Biochemist: How does the starting design, a 74-residue minibinder, sit on its target, NAD kinase from Mycoplasma?

Target: MKYSLVTNNYDKTNSIKNELIELLNKNNFVEDEKNPDIVFVIGGDGTFLVAIHKYQHLLDKLVFAPIKFGGIGFYTNKNRIEDLQEAICCDLLKNANITQLGLLEVNFNDKKVYAINEIKVTNHTRPLTTKIYINDELLEEFKGTGLVFATPSGSTGFMKSANGAIIYPEVSLYEMQELMPVSTNKFRTLNAPVIFSDQQQIKLELDSLDKVGLSADTFEYDLESKNLLVKLSSKKINLLNLSKHKISKTEILNDIFVLNDKTKS

Starting design: GFEDLSPEAKEELFRAADYLRRFFAYFRSSGDSDDDELIVDFRADDDDGTFYFRLVAFPDDDGEIAVEISERRR

Here is the predicted structure of the unmutated complex.
């Protein structure tokens, strides 16, 4: 089996990395950074995003295996190193459970990129002005600091900070939220988050490209065309799931957002 | 009310006001609109609850752009 590793640069990551490499070498795995069958990720959710974007050209072939590292993450909670050791030593990876995660895609400049958390279109120095179309029907002309689109997986990230809804189940839905929408006595925007299915695609017709930023997850892209199309992708992320005792999404949400800092009153 | 906000929530509210002031200045200088005010509704989620504000940018008597902040009931 061909593998690749994506890691962060922390010292404690090196211990886990070396343990994994030794295990893989003993079990006839071959490192192939260009054409892996499986990508091991050692780090937090941010390291996982780096791995997804590095291999976005191979998503239909790859399995991603994030290894539990330190605290609880949204993507990095399913594979303990000891469970991976057992699966590798017993030749069980072939029959391991796979969790599929949805992706957003944005089509721009005659190309396409993917996001597992969110797509953002922003302008922090001048007003972003864009017409927003839902399936070719004009919804509004938006003015503000930006728009964010999130998957269910991403709804707990930036979208949550932008006062969007958390989409709890892993379903073929995504969410659009307006950032700092402005109004006058002559016009308004919807000024509410909207949840769409895979039956809706969203076109943005930008008024100007001046100082407009496009990002997919943490990666930024230059715009050359005033038209962007956002929708759910037909592609999915295949995530290795070796957990024998599954941490529920409720436990993750409670641990990350509820229990910490509760003593502030 | 405003005085019940955490320091972090106050900072976010003032940042929104600053963005609104700069956006209004941009719209006036570009000639894109002759509106005499620009409005943003702002929601703050804080330890003591959820608060709603309306921010209104307008020109003051000196020609500077002022932002008025008022609390709303949603």
């Amino acid at each position: 089996m061909k593998y690749s590793l994506v890691t962060n640069n922390y010292d404690k990551t090196n211990s886990i990395k070396n343990e994994l490499i030794e295990l893989l070498n003993k079990n006839n795995f071959v490192e192939d950074e260009k054409n892996p069958d499986i990508v091991f990720v050692i780090g937090g959710d941010g390291t996982f995003l780096v791995a997804i974007h590095k291999y976005q050209h191979l998503l239909d072939k790859l399995v991603f295996a994030p290894i539990k590292f330190g605290g609880i993450g949204f993507y990095t909670n399913k594979n303990r190193i000891e469970d991976l050791q057992e699966a590798i030593c017993c030749d069980l990876l072939k029959n391991a459970n796979i969790t599929q995660l949805g992706l957003l895609e944005v089509n721009f400049n005659d190309k396409k990129v993917y996001a597992i958390n969110e797509i953002k279109v922003t302008n922090h120095t001048r007003p972003l002005t864009t017409k927003i179309y839902i399936n070719d029907e004009l919804l509004e002309e938006f003015k503000g600091t930006g728009l964010v689109f999130a998957t269910p997986s991403g709804s707990t990230g930036f979208m949550k900070s932008a006062n969007g809804a958390i989409i709890y189940p892993e379903v073929s839905l995504y969410e659009m939220q307006e950032l700092m929408p402005v109004s006058t006595n002559k016009f308004r925007t919807l000024n509410a988050p909207v949840i769409f299915s895979d039956q809706q695609q969203i076109k943005l017709e930008l008024d100007s490209l001046d100082k407009v930023g496009l990002s997919a997850d943490t990666f930024e892209y230059d715009l050359e065309s005033k038209n962007l199309l956002v929708k759910l992708s037909s592609k999915k992320i295949n995530l290795l799931n070796l957990s024998k005792h599954k941490i529920s999404k409720t436990e993750i949400l409670n641990d990350i957002f509820v229990l910490n800092d509760k003593t502030k009153s | 009310g405003f005085e019940d906000l955490s320091p972090e929530a106050k900072e976010e509210l003032f940042r929104a006001a600053d963005y609104l002031r700069r956006f209004f200045a941009y719209f006036r200088s570009s000639g894109d609109s002759d509106d005499d005010e620009l409005i943003v509704d702002f929601r703050a989620d804080d330890d003591d609850g959820t608060f709603y504000f309306r921010l209104v940018a307008f020109p003051d008597d000196d020609g500077e752009i002022a932002v008025e902040i008022s609390e709303r009931r949603r």

Structural biologist: All structures and outcomes here come from computation, not experiment. On the binder's first helix, Ala16 and Tyr19 rest against target Met180, while Phe23, Tyr26 and Phe27 cover a patch around target Pro127. In its first strand, Ile39 pairs backbones with target Ser183, and Leu38 and Val40 meet target Val182. Binder loop residues Asp34 and Asp35 form salt bridges with target Lys186.

Biochemist: What happens to binding when the binder carries p.Leu20Phe?

Structural biologist: Predicted binding deteriorates, so the start remains the running best. Helix residue Leu20 only grazes target Val182, yet phenylalanine leaves the binder without a reliable placement. The ring may not fit.

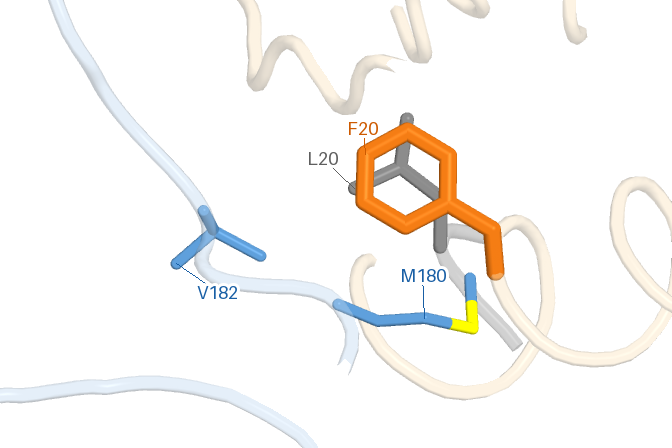
The p.Leu20Phe change, with the old side chain gray, the new one orange, and target Met180 and Val182 blue. Here and below, any dashes link polar atoms that lie close in one sampled model; some don't hold up in repeat predictions, and the text doesn't count them.

Biochemist: What are p.Ala16Ser and p.Asp45Asn likely to do to binding?

Structural biologist: They are predicted to enhance it, and both carry forward. Ser16 eases away from target Met180, while strand residue Asn45 turns a faint contact with target Asn163 into a hydrogen bond. An amide, both donor and acceptor, may suit that partner, but neither change is tested alone.

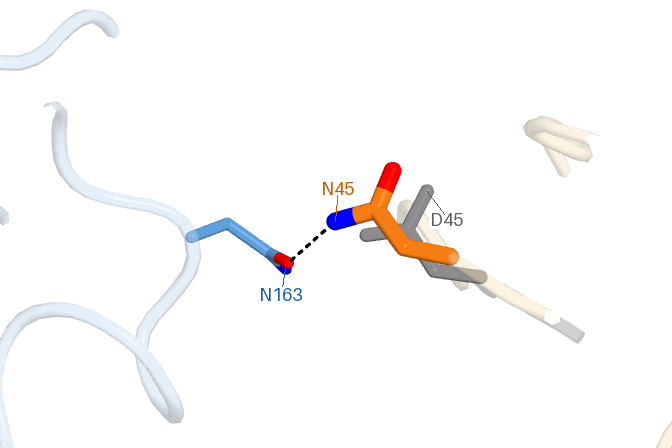
The p.Asp45Asn change beside target Asn163.

Biochemist: Does the p.Val40Tyr variant bind more tightly than the running best?

Structural biologist: Yes, by prediction, and it is kept. Valine lies against target Met180 and Val182; tyrosine covers Met180 and Pro181, perhaps helped by its broad ring. Binder Leu20 settles onto target Val182, though binder Phe23 and Arg43 leave target Met180 and Asn163, respectively.

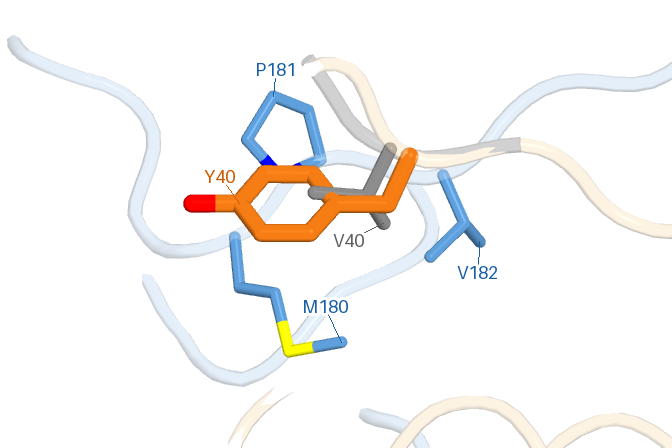
The p.Val40Tyr change with target Met180, Pro181 and Val182.

Biochemist: Would p.Tyr26Phe with p.Phe27His compromise the hold or tighten it?

Structural biologist: The modelled hold weakens greatly, so both are dropped. Phe26 still meets target Arg126 and Pro127, but His27 loses Pro127 and only brushes target Lys143. Binder Asp35 also loses its hydrogen bond to target Thr184. Histidine may be too polar here, though the missing hydroxyl could matter too.

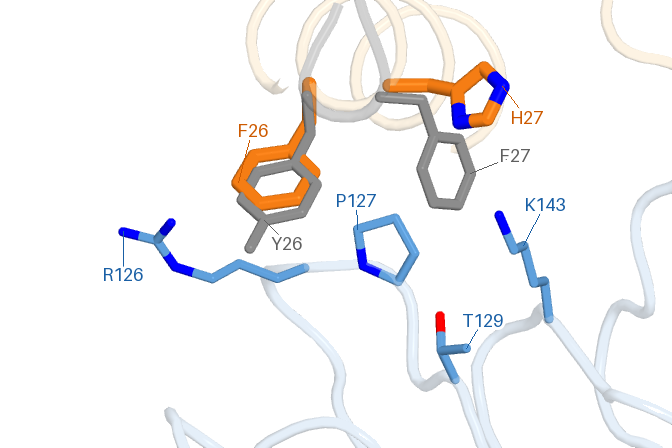
The p.Tyr26Phe and p.Phe27His changes with target Arg126, Pro127 and Lys143.

Biochemist: Is p.Leu20Arg with p.Leu38Met an improvement or a regression?

Structural biologist: A large predicted regression, and it is discarded. Both leucines touch target Val182, and Leu20 also meets target Met180. The variant has no dependable pose, possibly because arginine brings charge into a nonpolar cluster.

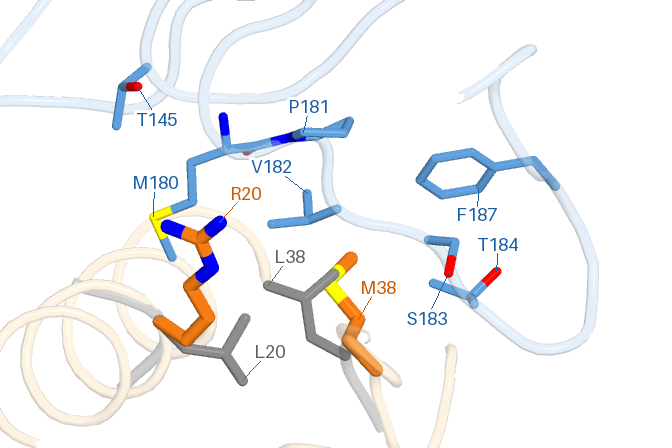
The p.Leu20Arg and p.Leu38Met changes laid onto the earlier pose, near target Met180 and Val182.

Biochemist: What happens with p.Leu20Met and p.Tyr40Arg?

Structural biologist: Computed binding deteriorates sharply, and neither stays. The old side chains both lie against target Met180. Flexible replacements, one charged, might cover it poorly, but the placement is too uncertain to tell.

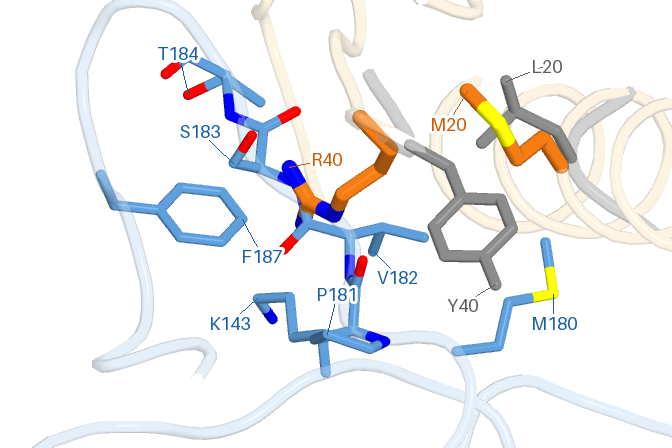
The p.Leu20Met and p.Tyr40Arg changes laid onto the earlier pose, near target Met180, Pro181 and Val182.

Biochemist: What are p.Leu20Phe and p.Asp35Leu likely to do?

Structural biologist: Greatly diminish predicted binding, so they are dropped. Leucine cannot reproduce Asp35's hydrogen bond to target Thr184 or salt bridge to target Lys186. No convincing pose emerges, but Phe20 alone does that too.

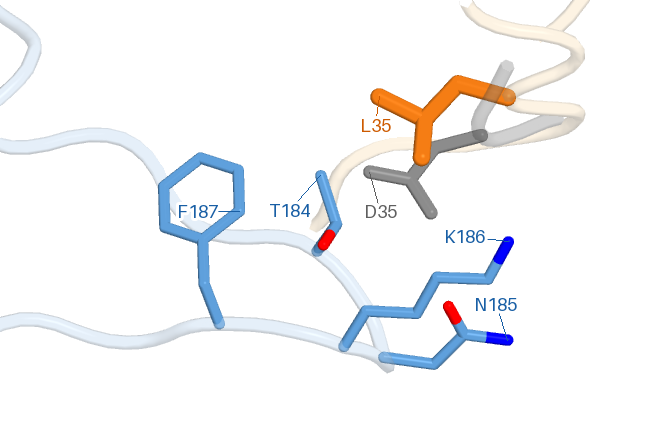
The p.Asp35Leu change laid onto the earlier pose, near target Thr184 and Lys186.

Biochemist: Does p.Phe23Met with p.Tyr40His give tighter binding?

Structural biologist: No, modelled binding is weaker, and the running best stands. Met23 keeps target Pro127 and Gly144 and adds Val182, but gives up Arg126 and Thr145. His40 stays on target Met180 and hydrogen-bonds to the Pro181 backbone. Losing the phenylalanine's broad face may outweigh such gains.

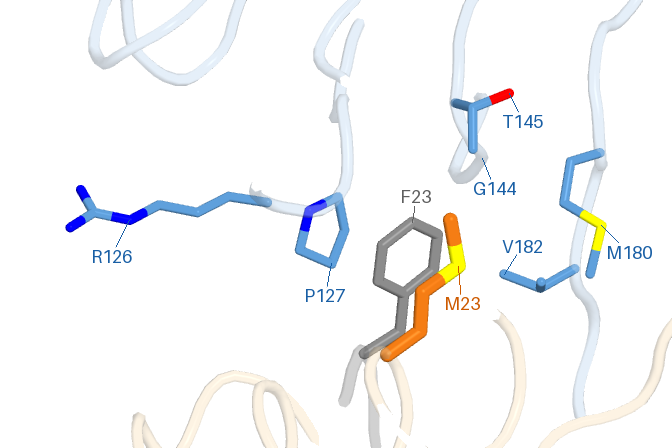
The p.Phe23Met change with target Arg126, Pro127, Gly144, Thr145 and Val182.

Biochemist: Would p.Tyr19Phe with p.Arg22Lys tighten or loosen the hold?

Structural biologist: It is expected to loosen considerably, so neither helix change stays. Phe19 keeps target Met180, Lys22 loses arginine's light touch on target His124 and Thr125, and binder Phe23 slips off target Arg126. These modest shifts don't fully explain the drop.

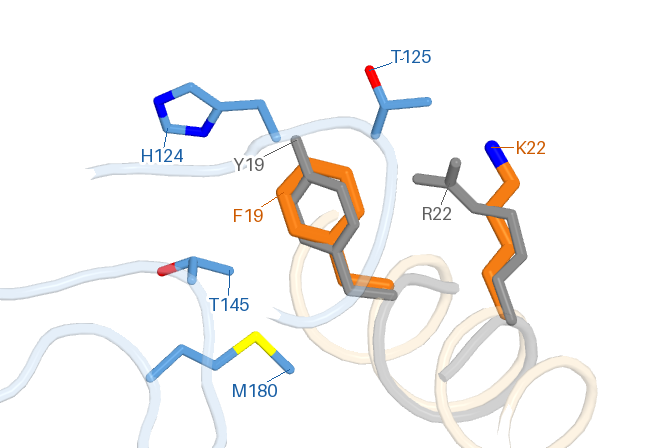
The p.Tyr19Phe and p.Arg22Lys changes with target His124, Thr125 and Met180.

Biochemist: Is p.Phe27Met with p.Tyr40Thr an improvement or a regression?

Structural biologist: A predicted improvement, and the new running best. Met27 preserves the contacts with target Pro127 and Lys143. Thr40 still meets target Met180, and trades packing against Pro181 for a hydrogen bond to its backbone. Binder Tyr19 gains target Thr145, and binder Phe23 regains Met180. Slimmer side chains may let the helix settle closer.

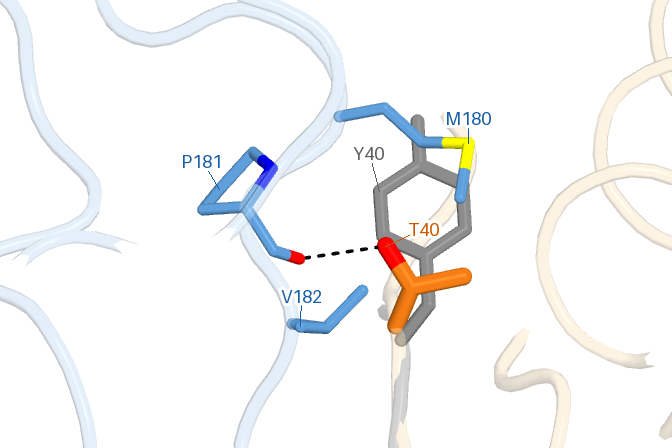
The p.Tyr40Thr change with target Met180, Pro181 and Val182.

Biochemist: What happens with p.Ser16Asp and p.Tyr19Phe?

Structural biologist: Predicted binding falls steeply, and both are dropped. Asp16 presses closer to target Met180, binder Thr40 loses that contact, and Phe19 loses target His124. Placing a charge against methionine may be costly.

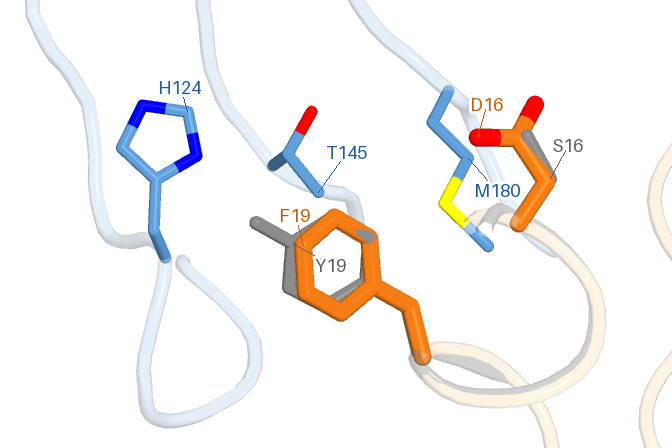
The p.Ser16Asp and p.Tyr19Phe changes with target His124, Thr145 and Met180.

Biochemist: What are p.Ser16Lys and p.Thr40His likely to do?

Structural biologist: Greatly diminish computed binding, so neither is kept. His40 reproduces threonine's contacts, while Lys16 moves onto target Met180 and binder Phe23 leaves it. Charge may again be unwelcome there, though histidine's bulk could contribute.

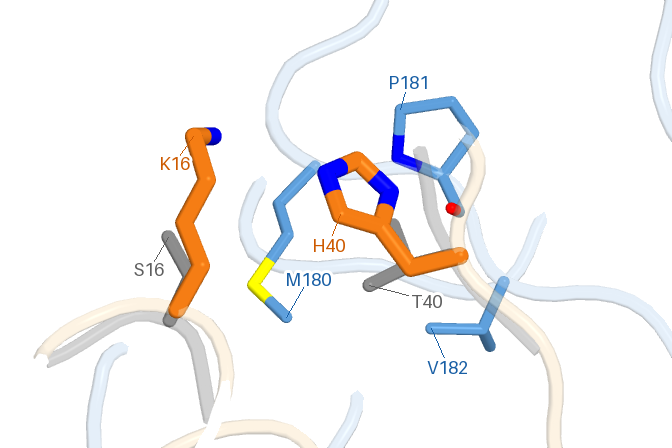
The p.Ser16Lys and p.Thr40His changes with target Met180 and Pro181.

Biochemist: Does the variant with p.Phe23Ile and p.Leu38Trp bind more tightly?

Structural biologist: No, it is modelled as far weaker and discarded. Of phenylalanine's wide footprint, Ile23 retains only target Pro127. Trp38 spreads beyond target Val182 to Pro127, Lys143 and Thr184, but binder Leu20 loses target Met180 and Val182. The indole may wedge the helix away.

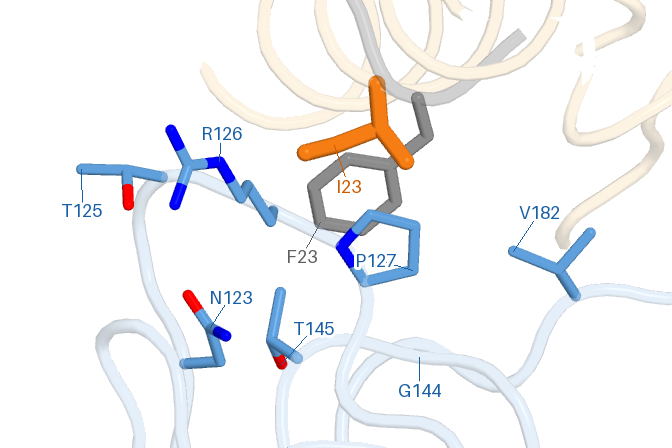
The p.Phe23Ile change with target Arg126, Pro127, Gly144 and Thr145.

Biochemist: Would p.Phe51Tyr compromise the hold or tighten it?

Structural biologist: The predicted hold stays about the same, and Phe51 remains. Neither ring at this second-strand position makes lasting contact with the target.

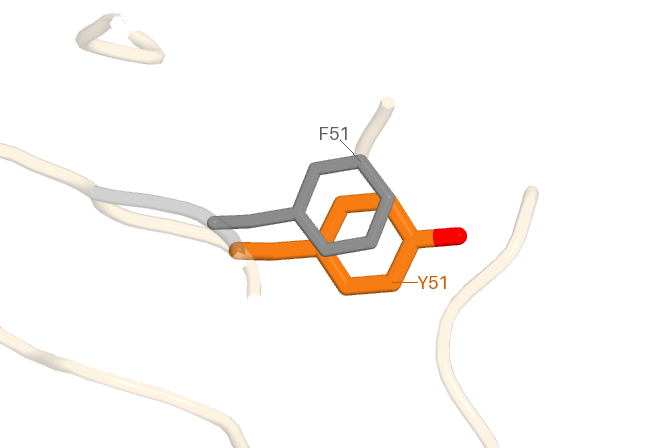
The p.Phe51Tyr change, with no target residue close enough to draw.

Biochemist: Is p.Tyr19Thr with p.Ser33Leu an improvement or a regression?

Structural biologist: A computed improvement, and both carry forward. Thr19 keeps target Met180 but releases His124 and Thr145, while loop residue Leu33 newly grazes target Thr184. Binder Arg22 now hydrogen-bonds to the target His124 backbone, and binder Asp34 swaps its salt bridge with target Lys186 for packing and a backbone hydrogen bond. Some packing by binder Leu20 and Phe23 is lost, so the benefit may come from those rearranged polar contacts.

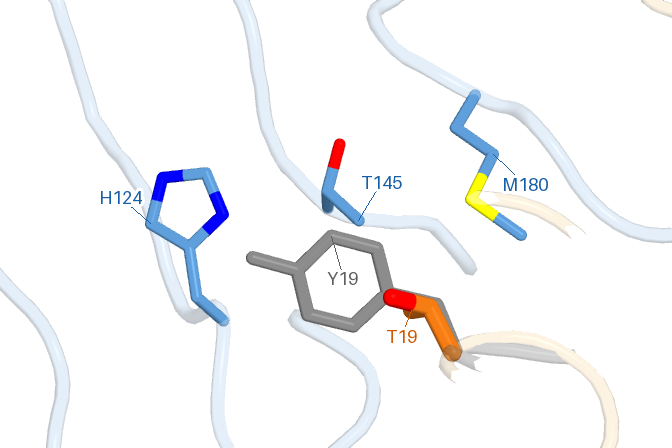
The p.Tyr19Thr change with target His124, Thr145 and Met180.

Biochemist: What happens with p.Leu20Tyr and p.Asp35Thr?

Structural biologist: Predicted binding deteriorates badly, and neither stays. Leu20 rests on target Met180, and Asp35 by now hydrogen-bonds to target Asn185. The variant cannot be placed reliably, as with the earlier replacements of Leu20.

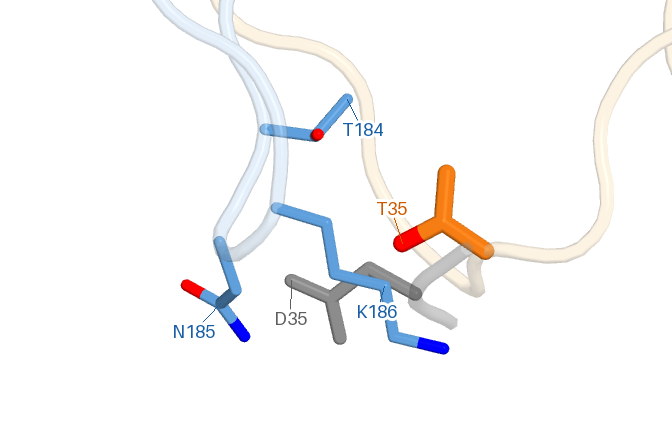
The p.Asp35Thr change with target Thr184, Asn185 and Lys186.

Biochemist: What are p.Tyr26Trp and p.Asp47Pro likely to do?

Structural biologist: Little to predicted binding, so the running best stands. Trp26 covers target Arg126 and Pro127 as tyrosine does, suggesting either ring serves. Binder loop position 47 has no stable target contact either way.

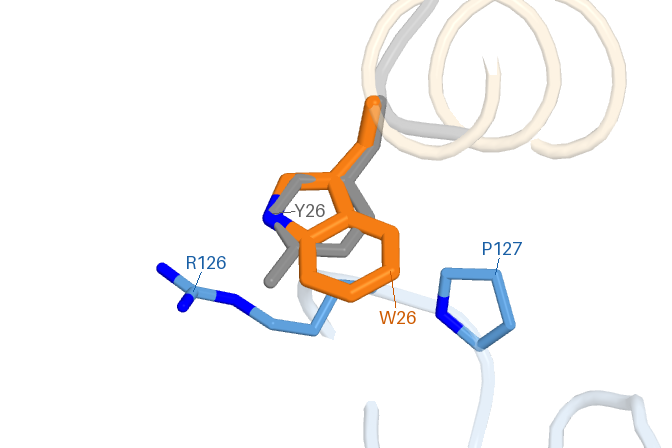
The p.Tyr26Trp change with target Arg126 and Pro127.

Biochemist: Does p.Phe23Tyr with p.Asp34Glu give tighter binding?

Structural biologist: No, expected binding is weaker, and both are dropped. Tyr23 hydrogen-bonds to target Thr145 instead of packing against it. Glu34 loses aspartate's hydrogen bonds to target Thr184 and Lys186, and binder Asp35 switches its bonding from target Asn185 to Thr184. The longer acid may unsettle the loop.

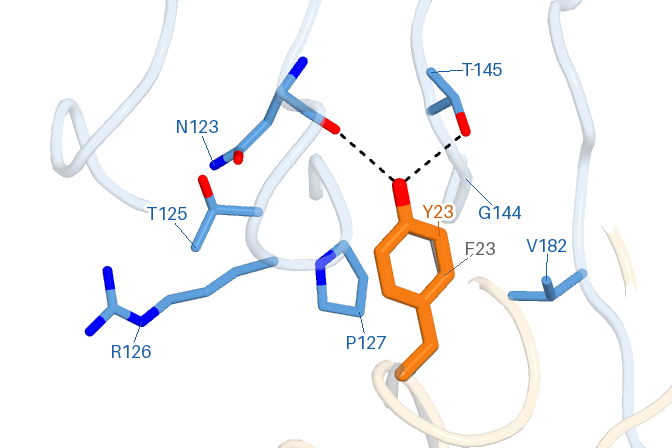
The p.Phe23Tyr change with target Arg126, Pro127, Gly144 and Thr145.

Biochemist: Which design is best overall?

Structural biologist: The one carrying p.Ala16Ser, p.Tyr19Thr, p.Phe27Met, p.Ser33Leu, p.Val40Thr and p.Asp45Asn. Its predicted binding is far better than the start's, with a confidently modelled interface.

Final design: GFEDLSPEAKEELFRSADTLRRFFAYMRSSGDLDDDELITDFRANDDDGTFYFRLVAFPDDDGEIAVEISERRR

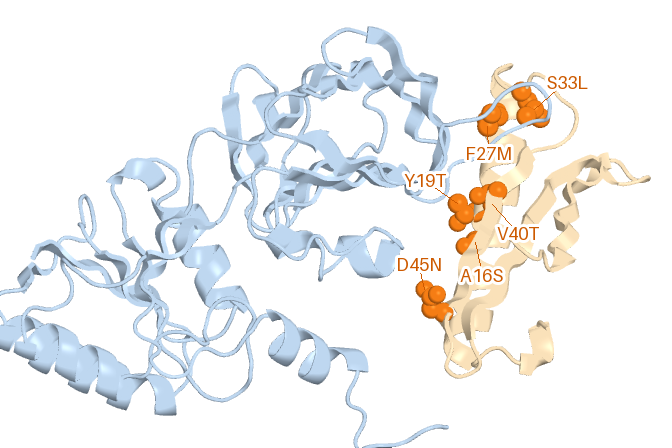
The whole final complex, with the target pale blue, the binder pale orange, and side chains differing from the start as orange spheres.

Biochemist: What does this target want from a binder?

Structural biologist: The predictions favor a nonpolar center with polar edges, though most changes come paired, which blurs individual credit. On the helix, they favor Thr19 and Leu20 against target Met180, phenylalanine at 23 across target Arg126, Pro127, Gly144 and Thr145, tyrosine or tryptophan at 26, and a nonpolar residue such as methionine at 27. On the strand, they favor Leu38 against target Val182, Ile39 pairing with target Ser183, Thr40 bonding to the target Pro181 backbone, and Asn45 bonding to target Asn163. Aspartates at binder 34 and 35 suit the target loop from Thr184 to Lys186. The predictions disfavor replacing binder Leu20 or Phe23, and designs with charge at 16 or 40, phenylalanine at 19, histidine at 27 or 40, or tryptophan at 38.